The target was a glycosyltransferase from Clostridium, possibly a single domain of it.

Target sequence: MNNIVFLHSSSELYGSDRSLLNLVKNLDKDKFNITVILPEDGPLVDKINRFDNVEVIINELAVLRRKNLSLSGMSQYFIMLIKSIKFINNLIKEKNIDIVYTNT

Starting antibody Fv, numbered sequentially along each chain: VH: EVQLVQSGPEVKKPGASIKVSCRASGYTFTTYAITWVRQAPGQGLEWMGWIRTGSGRTNSAQKFQGRVTMTTDTSTSTAYMEVRSLRSDDTAVYYCARSLDYYGTIGPLDYWGQGTLVTVSS VL: DIVMTQSPLSLPVTLGQPASISCRSSRGGPPRKARRRLNWFQQRPGQSPRRLIHNASSRASGVPDRFSGSGSRTDFTLKISRVEAEDVGVYYCMQSLHYPATFGQGTKVEIK

All structures and binding outcomes here were computed predictions, and none was tested by experiment.

Step 1 was heavy-chain L100A in CDR-H3, where the leucine rested against Phe87 on a target helix. The mutation was predicted to diminish binding, and the starting design remained the current lead. The variant could not be placed reliably on the target. Alanine was probably too short to cover the phenyl ring.

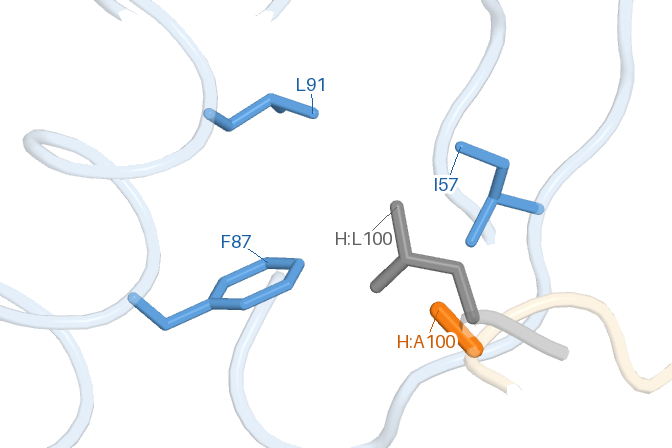
Heavy-chain L100A is shown near target Ile57, Phe87 and Leu91, with the old side chain gray, the new one orange and target residues blue. The close-ups each come from a single predicted structure, whose polar contacts are dashed; some don't hold up in repeat predictions, and the text doesn't count them.

Step 2, heavy-chain L100F, put an aromatic ring at the same contact with target Phe87. The change was predicted to be tolerated, with no clear gain, and leucine stayed. Phe100 reached target Leu91 and Glu94 as well as Phe87, while heavy-chain Tyr103 gained packing on target Ile58 and lost it on Asp46 and Asn49. The position appeared to need hydrophobic bulk, with leucine already supplying enough.

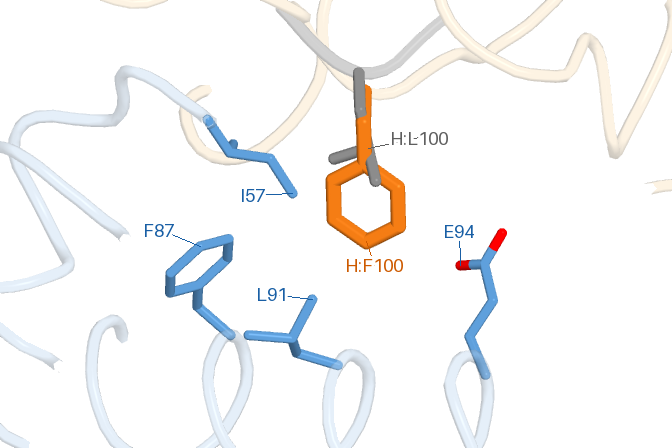
Heavy-chain L100F is shown with target Ile57, Phe87, Leu91 and Glu94.

Step 3 tested light-chain H54N, at a framework histidine that only grazed target Glu94. Predicted affinity held level, and the current lead was unchanged. Asn54 made no lasting contact with the target, suggesting that this peripheral position contributed little.

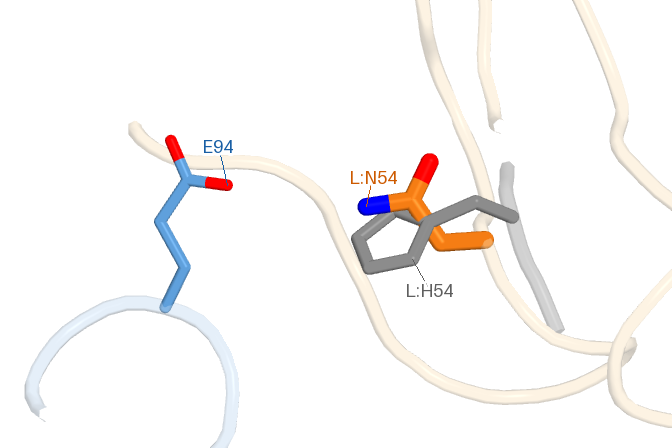
Light-chain H54N is shown near target Glu94.

Step 4 introduced light-chain K33N in CDR-L1. The lysine hydrogen-bonded to the backbone of target Asn49 and Val54, and it held target Asp52 through packing and its own main chain. Predicted affinity fell sharply, so lysine was retained. No dependable binding geometry emerged. Asparagine can donate hydrogen bonds, but it likely lacked the reach and charge to serve both backbone sites.

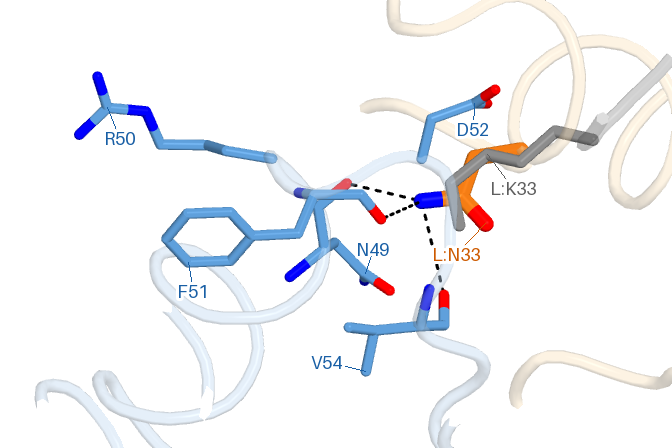
Light-chain K33N is shown with target Asn49, Arg50, Phe51, Asp52 and Val54.

Step 5 was heavy-chain D101Y in CDR-H3. The aspartate's only contact was a hydrogen bond between its backbone and that of Ile58, on a target strand. Predicted binding was essentially unaffected, and the mutation was not adopted. Tyr101 kept the bond and packed on Ile58, but heavy-chain Tyr103 lost packing on target Asp46 and Val56, and light-chain Arg32 lost a hydrogen bond to target Asn33. The gain and losses may have cancelled.

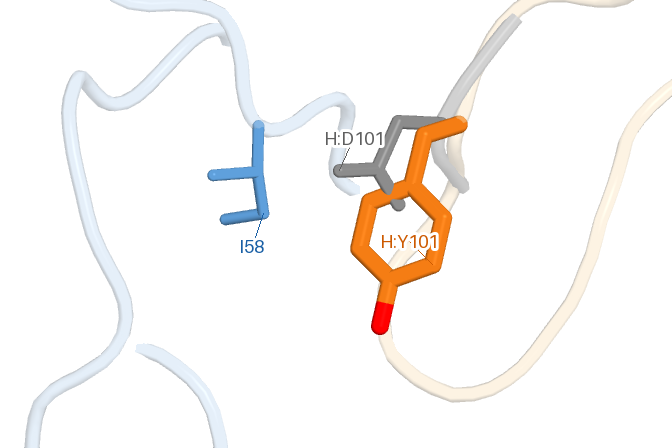
Heavy-chain D101Y is shown beside target Ile58.

In step 6, light-chain R32D reversed a charge in CDR-L1. The arginine hydrogen-bonded to target Asn33 and to the backbone of target Lys29 and Phe32. It also lay against target Asp52 and Asn53, with a main-chain bond to Asp52. The mutation was predicted to be severely damaging and was dropped. The modelled complex was too uncertain to assign contacts. An aspartate side chain could not donate arginine's hydrogen bonds, and it was probably repelled by target Asp52.

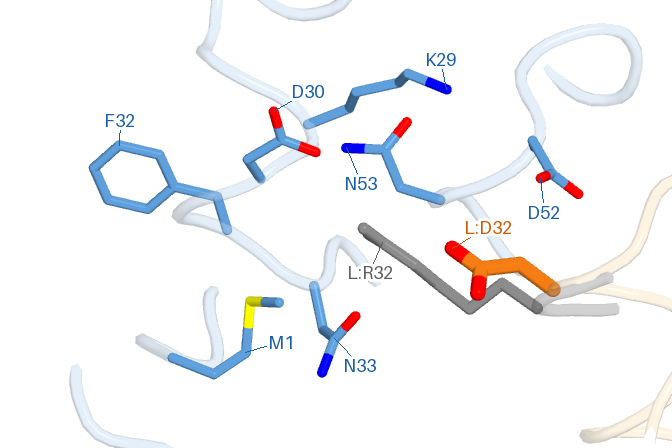
Light-chain R32D is shown among target Lys29, Phe32, Asn33, Asp52 and Asn53.

Step 7, heavy-chain D101T, placed a small, branched residue at the backbone link to target Ile58. Predicted affinity barely moved, leaving the current lead in place. Thr101 preserved the link and added no contacts, so the aspartate's charge seemed dispensable.

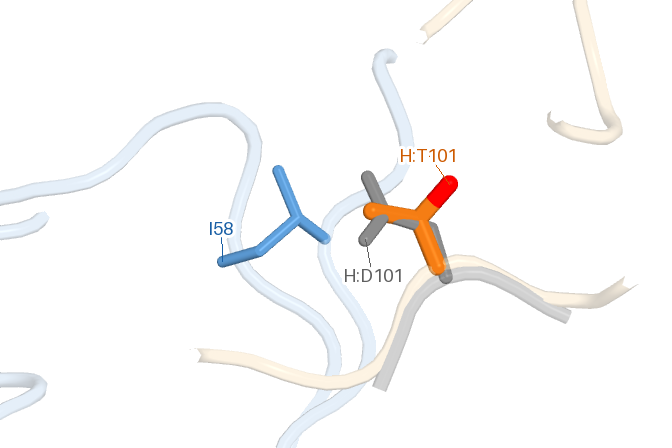
Heavy-chain D101T is shown beside target Ile58.

Step 8 made heavy-chain T31D in CDR-H1. The threonine touched target Leu61 and Phe87, and its backbone hydrogen-bonded to target Asn59. This was predicted to diminish binding, and threonine stayed. The variant's placement was uncertain, but burying a carboxylate against those hydrophobic side chains would plausibly have been costly.

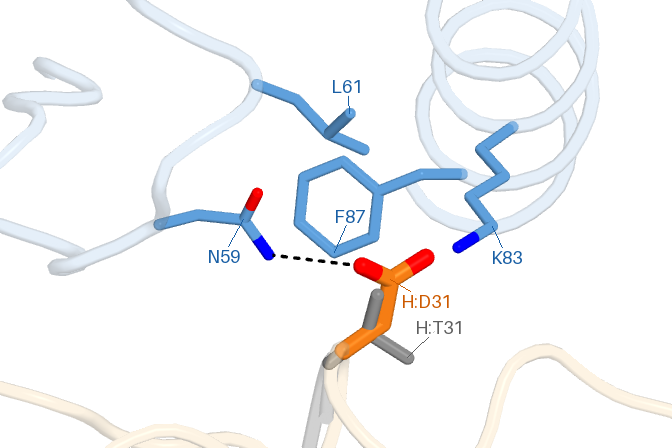
Heavy-chain T31D is shown with target Asn59, Leu61, Lys83 and Phe87.

Step 9 was light-chain R36Q in CDR-L1. The arginine lay along target Glu55, formed a salt bridge with it and hydrogen-bonded to the backbone of target Asp52. A large drop in affinity was predicted, and the mutation was set aside. No trustworthy arrangement of the complex was found. Glutamine, polar but neutral and shorter, presumably could not replace an arginine that engaged both a carboxylate and the backbone.

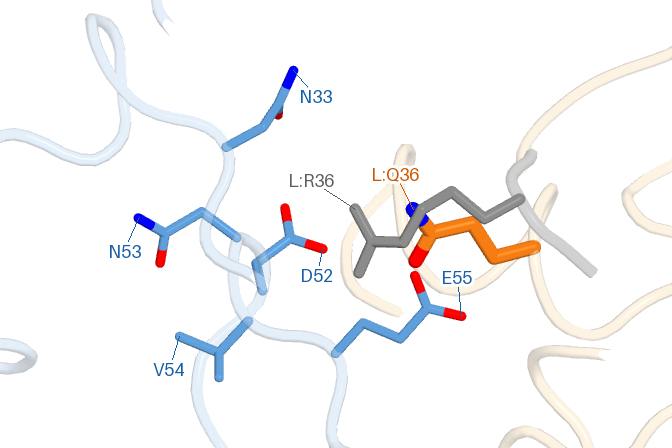
Light-chain R36Q is shown with target Asp52, Asn53, Val54 and Glu55.

Step 10 tried heavy-chain D101L, a hydrophobic replacement for the aspartate whose main chain paired with target Ile58. It was predicted to be neutral and was not carried forward. Leu101 made only the same backbone bond. Elsewhere, heavy-chain Tyr32 gained contact with target Phe87, and heavy-chain Tyr103 lost packing on target Asp46. Hydrophobicity alone apparently offered little here.

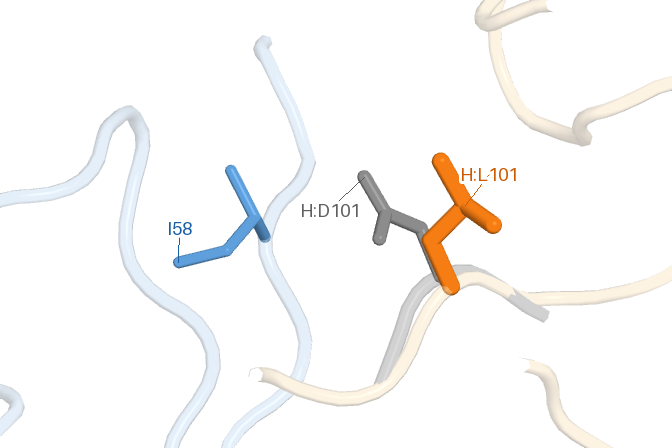
Heavy-chain D101L is shown beside target Ile58.

Step 11, light-chain R37N, replaced the other CDR-L1 arginine that formed a salt bridge with target Glu55. Predicted affinity fell, and the current lead stood. The variant had no well-defined position on the target. Loss of the charge pair was the likely cause, even with light-chain Arg36 still present.

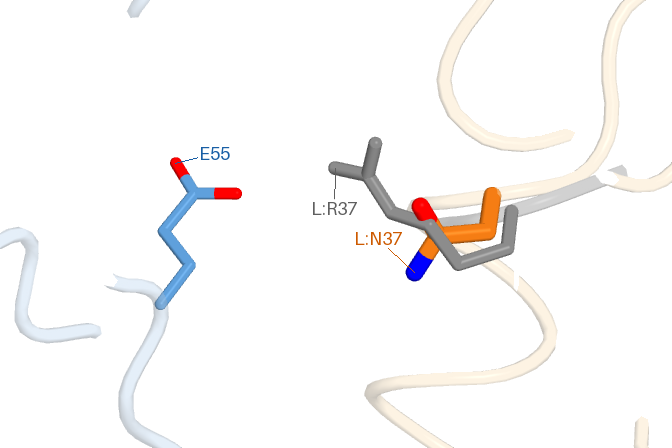
Light-chain R37N is shown near target Glu55.

Step 12 substituted a ring for that same partner of target Glu55, with light-chain R37F. This was predicted to be damaging, so arginine was kept. The binding mode was again unresolved. Neither a small polar residue nor a bulky nonpolar one had sufficed, which pointed to a need for positive charge.

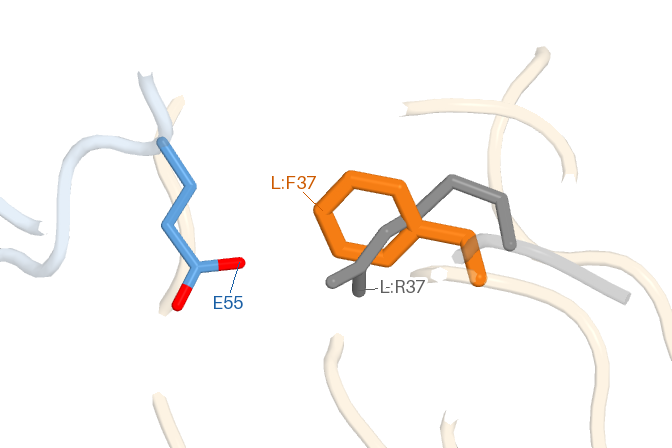
Light-chain R37F is shown near target Glu55.

Step 13 was heavy-chain D101P, again at the residue that met the target only through its backbone bond to Ile58. The mutation was predicted to boost binding, and this design became the current lead. Pro101 kept the bond, necessarily through its carbonyl, and packed on target Ile57. Heavy-chain Tyr32, Leu100 and Tyr103 gained contacts with target Phe87, Ile57 and Ile58, respectively, although heavy-chain Thr31 lost target Leu61. Since tyrosine, threonine and leucine had made no difference, proline may have helped by stiffening CDR-H3 in a shape that fitted the strand.

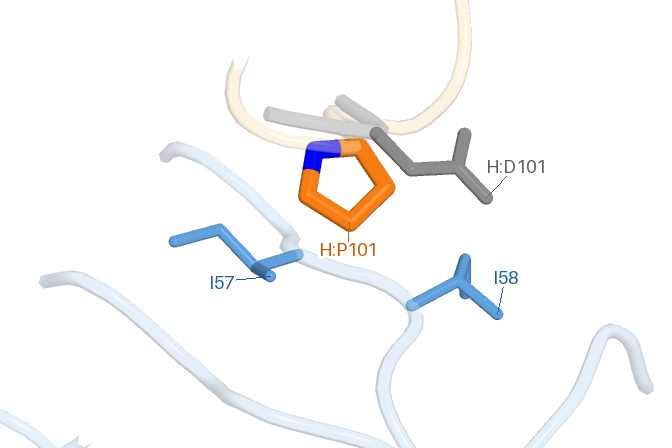
Heavy-chain D101P is shown with target Ile57 and Ile58.

Step 14 added heavy-chain Y32M to the proline-containing design. This CDR-H1 tyrosine leaned on target Phe87 and hydrogen-bonded to target Asn90. Predicted affinity declined, and tyrosine was retained. Met32 still touched Phe87 but made no bond to Asn90, and light-chain Arg36 lost packing on target Glu55. The ring, its hydroxyl or both may have mattered.

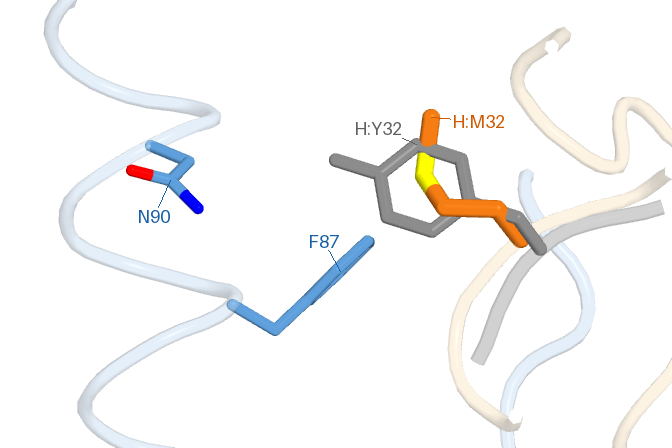
Heavy-chain Y32M is shown with target Phe87 and Asn90.

Step 15 was heavy-chain T31H. In the current lead, the threonine contacted target Phe87 and made a backbone hydrogen bond to target Asn59. The change was predicted to be advantageous, and it joined D101P in a new current lead. His31 packed against target Asn59, Leu61, Lys83 and Phe87. The Asn59 hydrogen bond disappeared, as did a few contacts elsewhere, including the bond from heavy-chain Tyr32 to target Asn90. A broad, largely neutral ring probably filled the space between the target's loop and helix well enough to outweigh those losses, without the burial cost of aspartate.

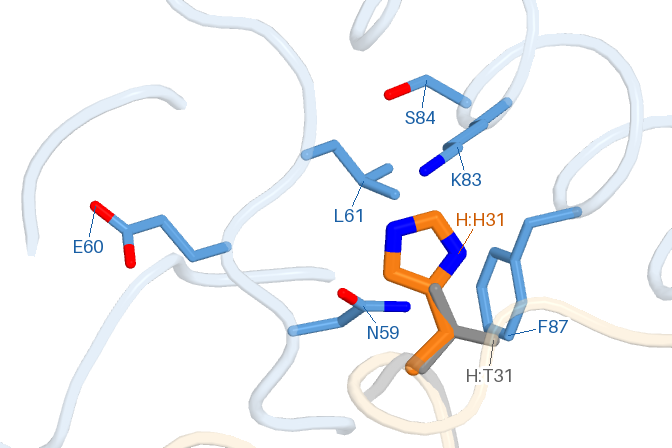
Heavy-chain T31H is shown among target Asn59, Leu61, Lys83 and Phe87.

Step 16 tested light-chain P30K, at a CDR-L1 proline that sat against target Asp52. It was predicted to be tolerated without benefit, and proline stayed. Lys30 touched Asp52 but formed no salt bridge. Extra positive charge near an acidic residue did not seem to be enough by itself.

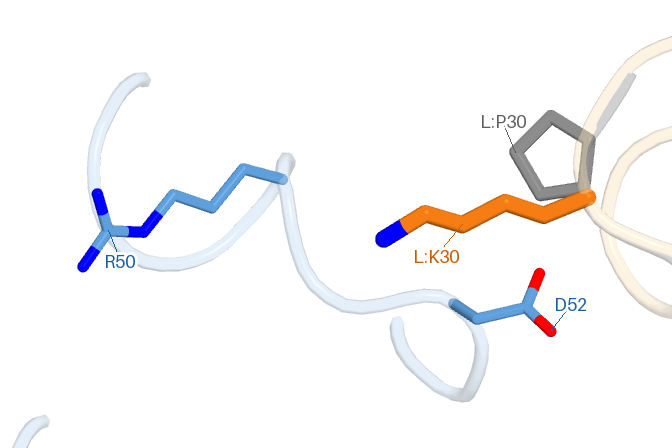
Light-chain P30K is shown with target Arg50 and Asp52.

Step 17 was heavy-chain P101F. In the current lead, the proline nestled against target Ile57 and Ile58 and shared a backbone bond with Ile58. Predicted affinity fell, and proline was kept. Phe101 retained both interactions with Ile58 but lost Ile57. Heavy-chain Arg52 also lost its salt bridge to target Asp41, and heavy-chain Tyr103 its contact with target Ile58. This fitted the idea that proline's compact, constrained shape mattered more than size.

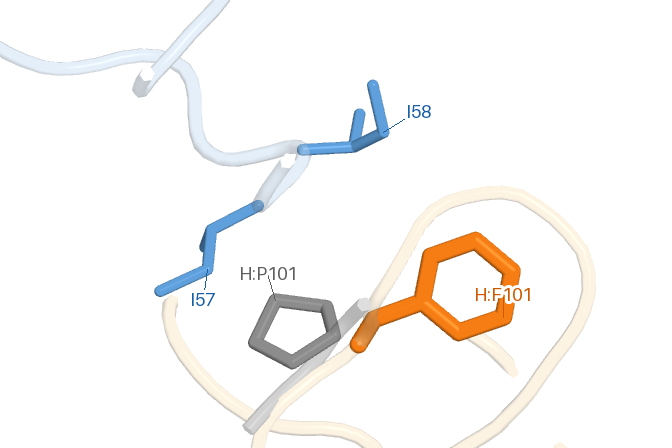
Heavy-chain P101F is shown with target Ile57 and Ile58.

The best design overall carried heavy-chain T31H/D101P and an unchanged light chain. It was predicted to bind far better than the starting design, with moderate confidence in the modelled interface.

Final sequences: VH: EVQLVQSGPEVKKPGASIKVSCRASGYTFTHYAITWVRQAPGQGLEWMGWIRTGSGRTNSAQKFQGRVTMTTDTSTSTAYMEVRSLRSDDTAVYYCARSLPYYGTIGPLDYWGQGTLVTVSS VL: DIVMTQSPLSLPVTLGQPASISCRSSRGGPPRKARRRLNWFQQRPGQSPRRLIHNASSRASGVPDRFSGSGSRTDFTLKISRVEAEDVGVYYCMQSLHYPATFGQGTKVEIK

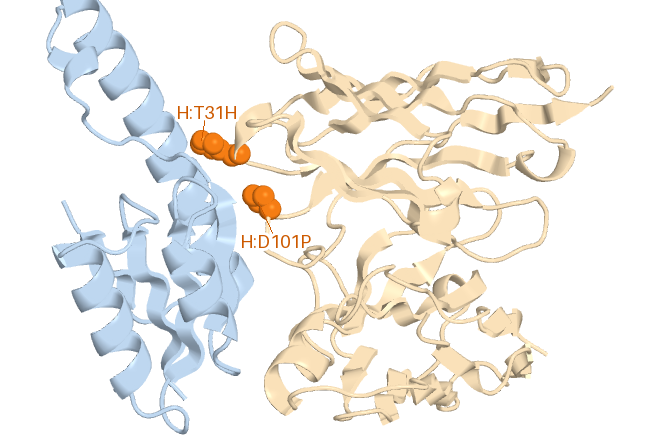
The final complex is shown with the target pale blue, the antibody pale orange and the mutated side chains as orange spheres.

Around target Asp52 and Glu55, the predictions favored long, positively charged side chains able to reach backbone oxygens or carboxylates. Light-chain Arg32, Lys33 and Arg36 were the costliest to replace, and Arg37 also mattered. Light-chain positions 30 and 54 accepted the changes tried.

Along the target strand, the predictions favored proline at heavy-chain 101, within a CDR-H3 that paired with the backbone of target Val56 and Ile58. Heavy-chain Tyr102 and Tyr103 packed there too, while heavy-chain Arg52 and Arg57 bridged to target Asp41 and light-chain Arg51 to target Glu94, though none of these was mutated. Around target Phe87, the preferred heavy-chain residues were histidine at 31, tyrosine at 32, and leucine or phenylalanine at 100.

The predictions argued against neutralizing or reversing the CDR-L1 charges, putting an acid at heavy-chain 31, shrinking the hydrophobic side chain at 100, or giving up the ring at 32 or the proline at 101.